An arginine in a loop of the target, diadenosine tetraphosphate hydrolase, lay where acidic and aromatic side chains of a 92-residue helical minibinder converged. All structures and outcomes described here were computed, not measured.

Target sequence: MCQLEEVDDEATVFRDDLWSCELPTGYEVPGWFFLRARRHALGWQELSQGELDSLGQHLKDLTGAVAEATGALAIYSMNFGESYAHFHVLVAARGADVPADRRGGNIVNLRGERLDRAEALKLVPQVRSAYRRALEGR

Starting binder: SEYLEALRYYREQAKEVAGNLFAQENLGLSIIYEFKDVRWDYKKGIREGSLSQEELDELAYVMEELIAILEELEIDLLDSPVFLGAFARIKQ

Predicted structure:
């Protein structure tokens, strides 16, 4: 368990030696989170063995935590990877309020339609708590 | 160190993306993520006593230099609330 007095910033769910999980900076749609490699890796093919060995467990735990915090009917994970940014997976809650024409790959259109940092921030403590419980149950 | 290599990369990228506001914004956001990582390592090193003074000095240097690159990008990104908001928040 992370120590209670070592809080990263308000937008961060967790950080360890290899990974960071946080609200997508500048694109904070409520229920969206980045799982980001801290090392400058430009895609799947550049990930180290240590990153590969830990990625799946982080995705499982993050997906579960986001589902618990949001009550979403599905959790999407997407990796496009064409920028100069570090390797990252967008984990996006798909709630019942997401219209049919915004589901699947179209959910990325919510970036321009549902940006709301204040509401996104309200979810971070809940996701953080659920993620911590997943770590403790291992 | 990997942070010194990252710093060289970001300096080079800042020159390459000059004149392209979309690319400059993306680079700025990438640097902001890097800054948060360095800051976390620095604070953790202080709290745990796990880093030498030389290592702490290097992290502080990297943080200062990342901020310097962001300040240069800020001149070009005055119309990007995404970048400006994120940069203001890490300066707190």
């Amino acid at each position: 368990m992370c120590q209670l007095e070592e809080v990263d910033d308000e937008a961060t769910v967790f950080r360890d030696d290899l990974w960071s999980c946080e609200l997508p900076t500048g694109y904070e749609v409520p229920g969206w989170f980045f799982l980001r490699a801290r090392r400058h890796a430009l895609g799947w093919q550049e990930l180290s063995q240590g990153e590969l060995d830990s990625l799946g467990q982080h995705l499982k735990d993050l997906t579960g935590a986001v589902a618990e915090a949001t009550g979403a009917l599905a959790i999407y994970s997407m990796n496009f990877g064409e920028s100069y940014a570090h390797f990252h997976v967008l984990v996006a809650a798909r709630g019942a309020d997401v219209p049919a024409d915004r589901r699947g790959g179209n959910i990325v259109n919510l970036r321009g339609e549902r940006l709301d940092r204040a509401e996104a921030l309200k979810l971070v403590p809940q996701v953080r708590s659920a993620y911590r419980r997943a770590l403790e149950g291992r | 160190s990997e942070y010194l290599e990252a710093l060289r990369y970001y300096r080079e990228q800042a020159k390459e993306v000059a004149g392209n506001l979309f690319a400059q914004e993306n680079l700025g956001l990438s640097i902001i993520y890097e800054f948060k990582d360095v800051r976390w390592d620095y604070k953790k090193g202080i709290r745990e006593g796990s880093l030498s003074q030389e290592e702490l000095d290097e992290l502080a240097y990297v943080m200062e230099e990342l901020i310097a690159i962001l300040e240069e990008l800020e001149i070009d990104l005055l119309d990007s609330p995404v970048f400006l908001g994120a940069f203001a928040r890490i300066k707190q």

That arginine, R38, formed a basic patch with target R15 and R36, facing the binder's second helix. Each mutant was compared with its parent, the best design so far.

The first mutant combined L to F at position 29, W to R at position 40 and V to A at position 82. L29 had grazed target T25, W40 had rested against R15 and R38, and V82 against G26. In the model, the binder appeared far worse at binding. Its pose shifted, and R40 paired with target D8 but approached R15 and R36, suggesting repulsion.

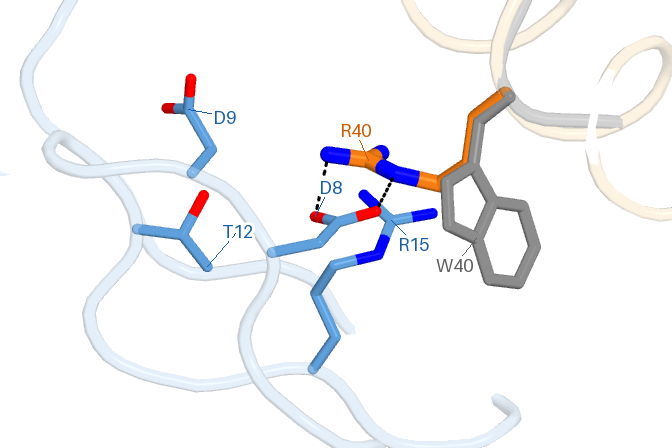
W to R at position 40, old side chain gray and new orange, with target D8, D9 and R15 in blue. These views use one predicted model apiece and draw its polar contacts as dashes; the text follows the consensus of the predictions, so the two can differ.

Y to R at position 10, E to N at position 34 and D to E at position 37 came next. Y10 had brushed target H86, E34 had hydrogen-bonded to it, and D37 had paired with the basic patch. Predicted binding fell steeply. N34 and E37 kept those polar interactions in a shifted pose, leaving the cause unclear.

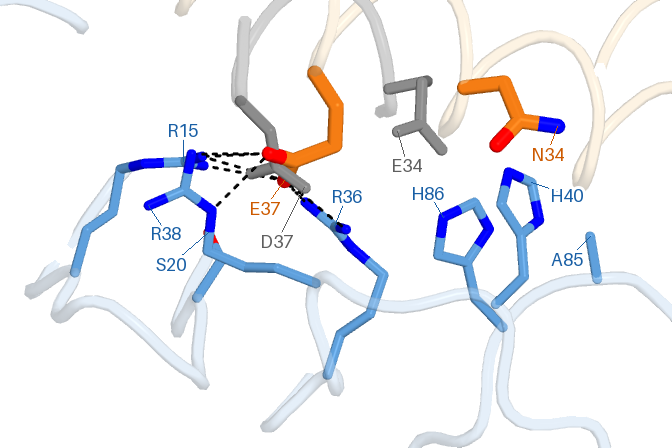
D to E at position 37 and E to N at position 34, with target R36, R38 and H86.

R to Y at position 39 and D to E at position 41 altered the salt-bridge partners of target D9 and R38, respectively. Against the parent, this mutant was predicted to bind far worse. It could not be placed reliably, so no contacts explained the result.

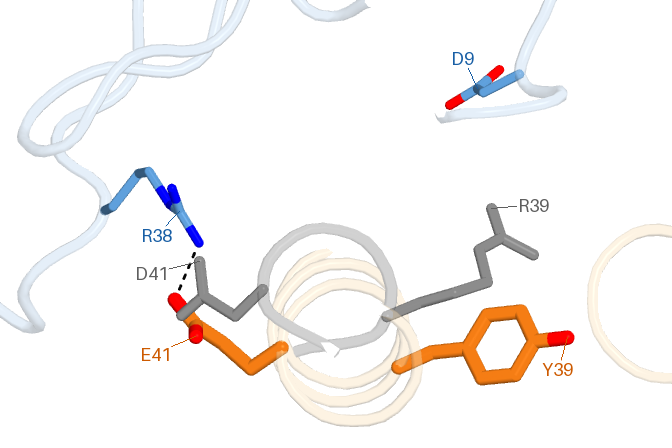
R to Y at position 39 and D to E at position 41, with target D9 and R38.

E to R at position 25, a hydrogen-bond partner of target Y27, accompanied W to F at position 40, beside the basic patch. The mutant was computed to bind less strongly. R25 lost the hydrogen bond, and the smaller F40 touched target E5 and R15 but no longer R38. Either loss may have mattered.

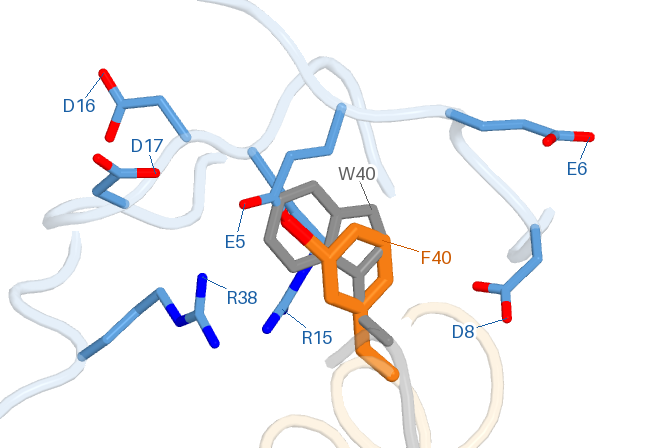
W to F at position 40, with target E5, R15 and R38.

Another mutant carried E to Q at position 34, K to F at position 36 and D to K at position 37. The old residues had engaged target H86, the acids D9 and E22, and the basic patch, respectively. The modelled grip loosened greatly. No dependable pose emerged, though lysine facing arginines was plausibly repelled.

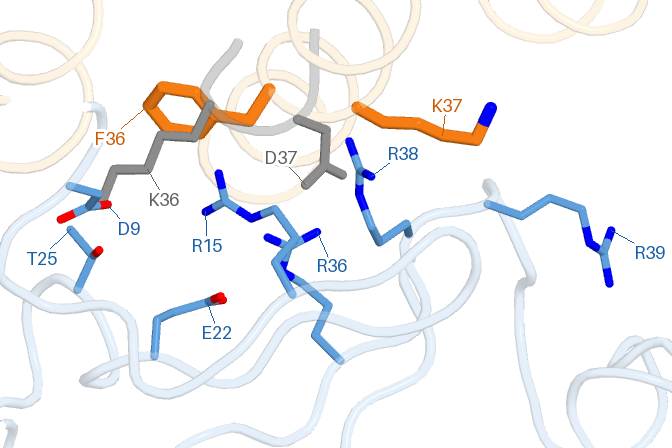
D to K at position 37 and K to F at position 36, with target E22, R36 and R38.

E to M at position 2 and L to M at position 29 changed residues skimming target R39 and T25, while K to R at position 36 changed the partner of target D9 and E22. The model indicated poorer binding. The new arginine traded those salt bridges for a hydrogen bond to target T25, but its effect was not isolated.

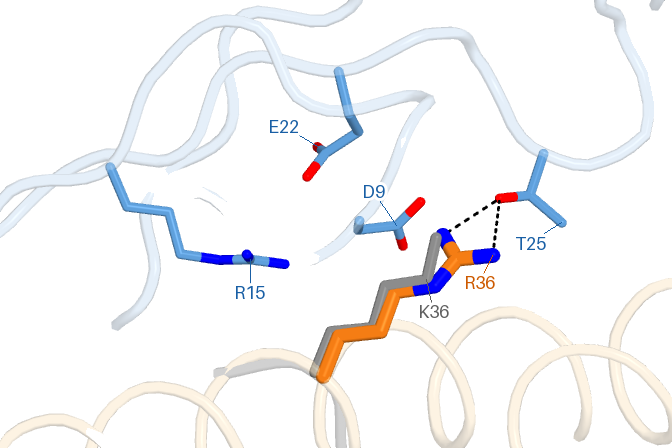
K to R at position 36, with target D9, E22 and T25.

Q to M at position 24, which lacked steady contact, was paired with R to K at position 47, which had bridged to target E6. Predicted binding declined. K47 paired with target E5 instead, perhaps a poor exchange for the packing of arginine's broad guanidinium group.

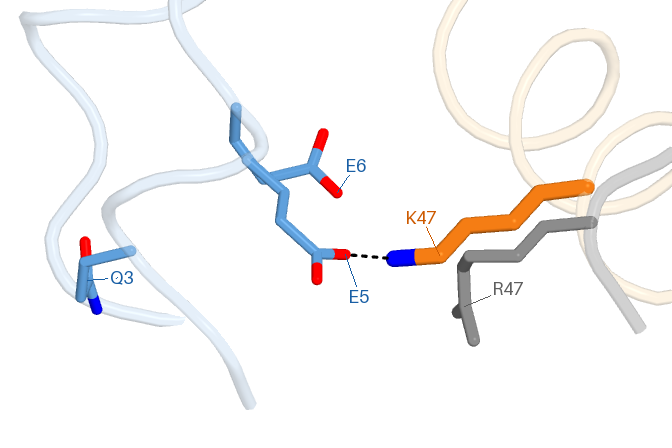
R to K at position 47, with target E5 and E6.

Y to K at position 33, where the ring had lain against target E22, T25, F34 and R36, joined D to M at position 37 and W to R at position 40, both at the basic patch. Relative to the parent, modelled binding was far worse. The pose moved, M37 could not form salt bridges, and R40 neared target R15 and R36. The added positive charge probably suited this surface poorly.

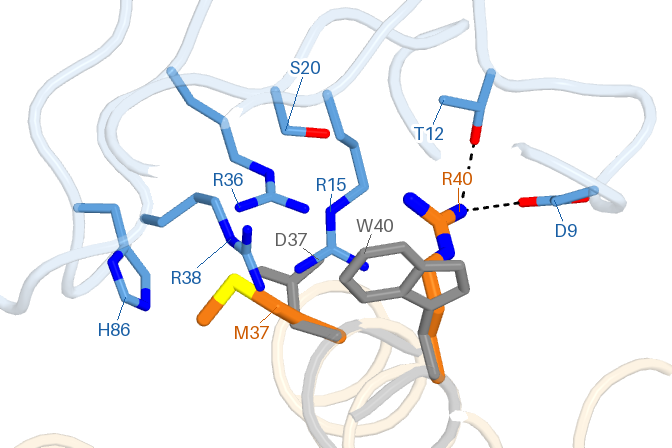
W to R at position 40 and D to M at position 37, with target R15, R36 and R38.

W to F at position 40 recurred with V to A at position 82, shrinking side chains that had covered target R38 and G26, respectively. This mutant was expected to bind less strongly. A82 still reached target G26, whereas F40 kept R15 but lost R38, suggesting that phenylalanine substituted incompletely for the larger indole.

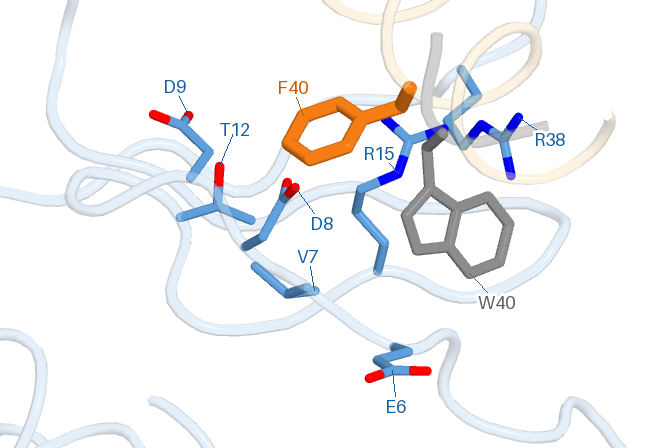
W to F at position 40, with target V7, D9 and R15.

W to F at position 40 was then combined with R to Y at position 89, in the fourth helix, where arginine had paired with target E28 and leaned on R117. The predicted hold slackened sharply. Y89 hydrogen-bonded to target R117 but gave up the salt bridge, possibly compounding the cost of the smaller ring at 40.

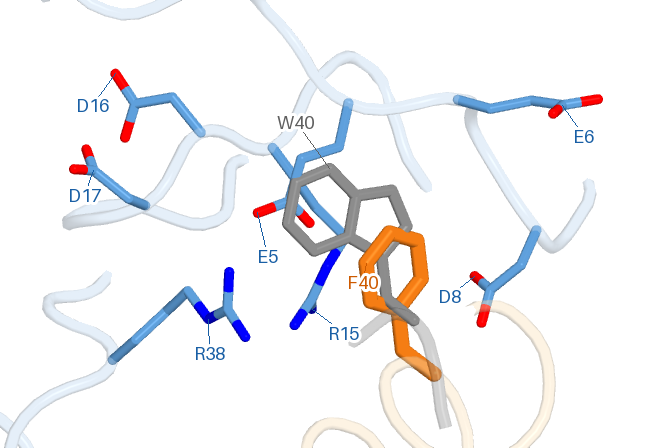
W to F at position 40, beside target E5, D8 and R15.

L to Q at position 29, E to Q at position 34 and D to E at position 37 altered neighbours of target T25, H86 and the basic patch. In the model, binding appeared much weaker. The pose shifted, Q29 bonded to the target T25 backbone, and Q34 lost the bond to H86. E37 again kept its salt bridges, although its extra length may have displaced the helix.

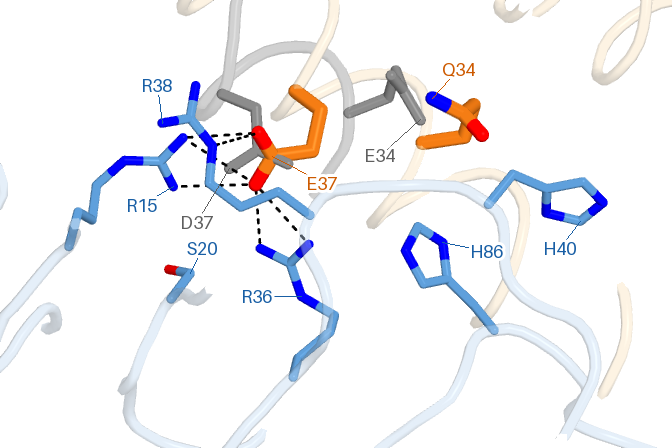
D to E at position 37 and E to Q at position 34, with target R36, R38 and H86.

E to Q at position 2, Y to W at position 33 and K to Y at position 36 changed residues lying by target R39, F34 and E22, respectively. Computed binding dropped steeply. W33 made broad contact, including target P24 and Y84, while Y36 scarcely engaged. The added bulk may have fitted poorly.

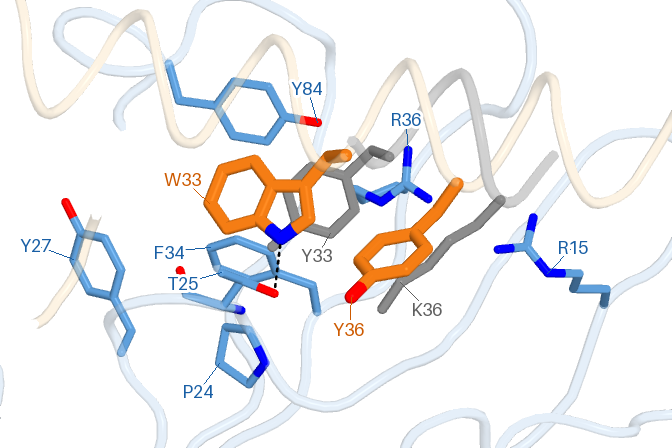
Y to W at position 33 and K to Y at position 36, with target T25, F34 and Y84.

Q to L at position 13, which had no lasting contact, came with W to E at position 40 and D to Q at position 41, both partners of target R38. The mutant was predicted to bind worse than the parent. In an altered pose, L13 met target S83, E40 approached the like-charged E5, and Q41 disengaged. Losses around target R38 probably outweighed the gains.

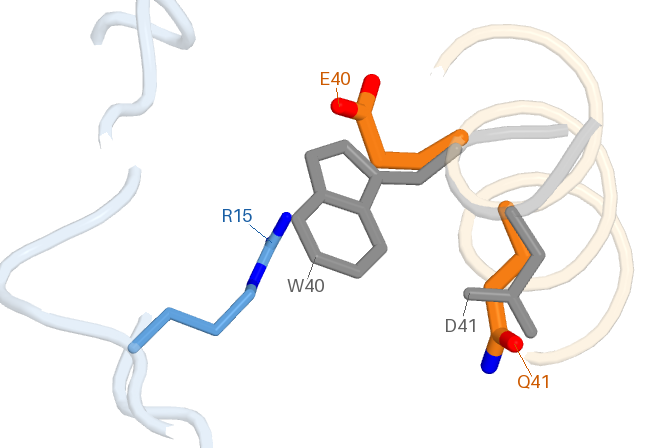
W to E at position 40 and D to Q at position 41, with target R15.

V to Y at position 17, off the interface, accompanied R to E at position 89, the partner of target E28. Modelled binding was less strong. Y17 stayed out of contact, while E89 paired with target R117 but lay near E28, suggesting that E28 was the more useful partner.

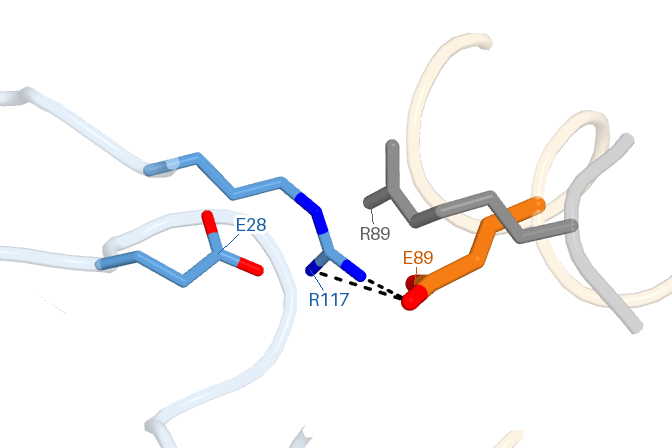
R to E at position 89, with target E28 and R117.

E to W at position 2, S to A at position 30 and Y to D at position 33 were made together. E2 and S30 had only grazed target R39 and Y84, whereas Y33 had nestled against T25, F34 and R36. In the model, binding appeared better, and this mutant became the parent. W2 lay against target R38 and R39, A30 met Y84, and D33 hydrogen-bonded to T25 and Y84 despite nearby E22. An indole suits arginine's flat face, and smaller side chains may have admitted target Y84, but no replacement could be credited alone. Binder K36 lost its salt bridges, which were evidently dispensable here.

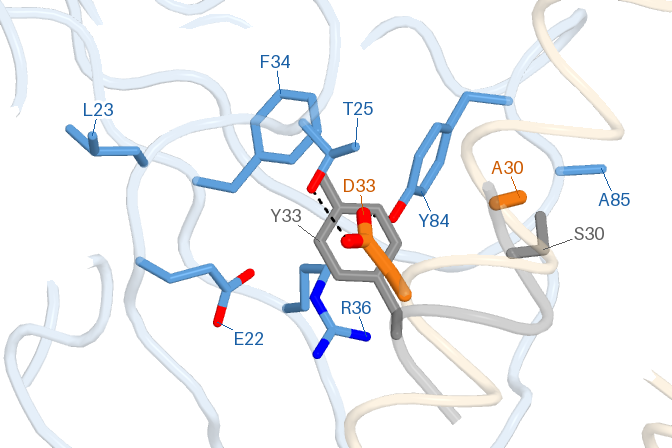
Y to D at position 33 and S to A at position 30, with target T25, R36 and Y84.

On this parent, Q to R at position 13, still without steady contact, joined L to F at position 29, which now touched target T25, G26, Y27 and Y84. Predicted binding rose, and both replacements were carried forward. F29 kept the same neighbours, perhaps filling the space by the tyrosines more fully, while R13 only brushed target E82. F29 had also appeared in the first mutant, so its value may have been masked there or depended on context.

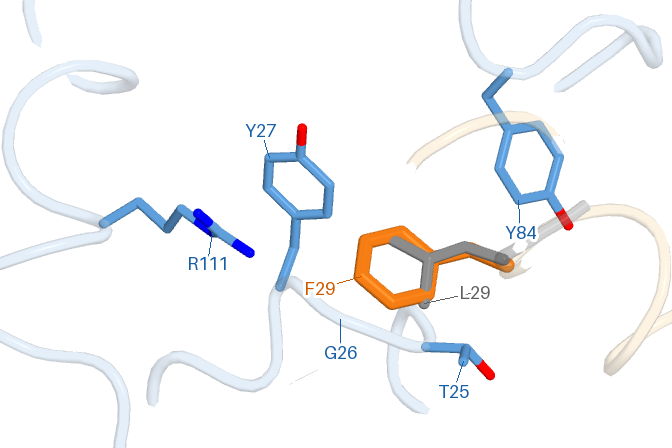
L to F at position 29, with target T25, Y27 and Y84.

Y to D at position 10, D to E at position 33 and K to F at position 43 followed. Y10 had engaged target H40 and H86, D33 had bonded to T25 and Y84, and K43 had no steady partner. The computed grip loosened greatly. E33 gained a salt bridge to target R36 but lost Y84, D10 lost the bond to H86, and F43 remained unengaged. Binder F29 also left target Y84, so disruption around that ring was a plausible cause.

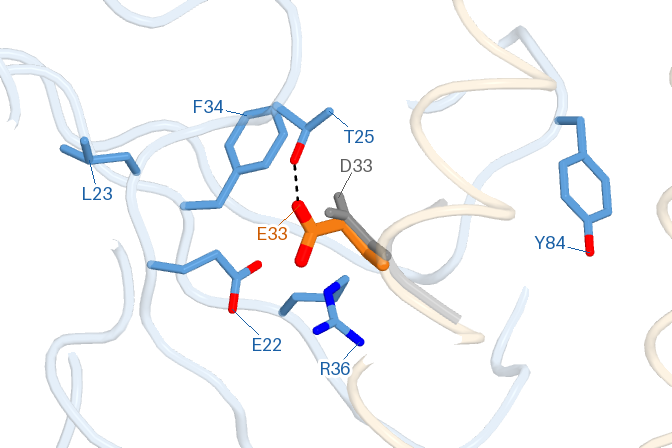
D to E at position 33, with target E22, R36 and Y84.

The best design therefore carried W2, R13, F29, A30 and D33, and was predicted to bind far better than the start, with a confidently modelled interface.

Final binder: SWYLEALRYYRERAKEVAGNLFAQENLGFAIIDEFKDVRWDYKKGIREGSLSQEELDELAYVMEELIAILEELEIDLLDSPVFLGAFARIKQ

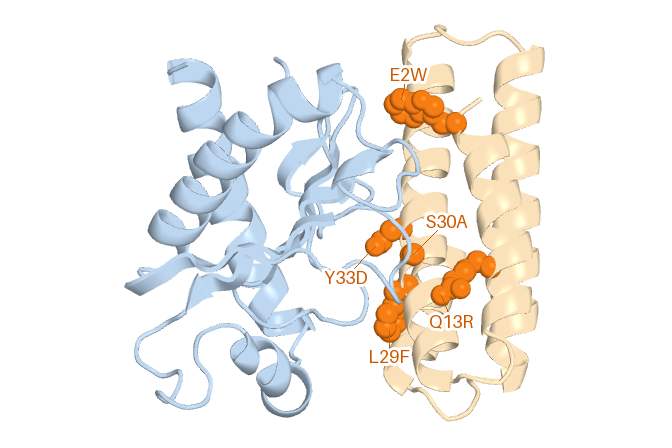
The final complex, target pale blue and binder pale orange, with side chains differing from the start as orange spheres.

Overall, the predictions favored aspartates at binder positions 37 and 41 facing the target's basic patch, with tryptophans at 2 and 40 against its arginines. Around target T25 and Y84, they favored an aromatic ring at binder position 29, a small residue at 30 and a short hydrogen-bond acceptor at 33. Binder Y10 and E34 held target H86, and binder R89 paired with target E28.

The predictions disfavored mutants with positive charge at binder position 37 or 40, a smaller ring at 40, glutamate in place of aspartate at 33 or 37, or loss of arginine at 89. Because replacements always came in groups, each of these preferences remained an inference.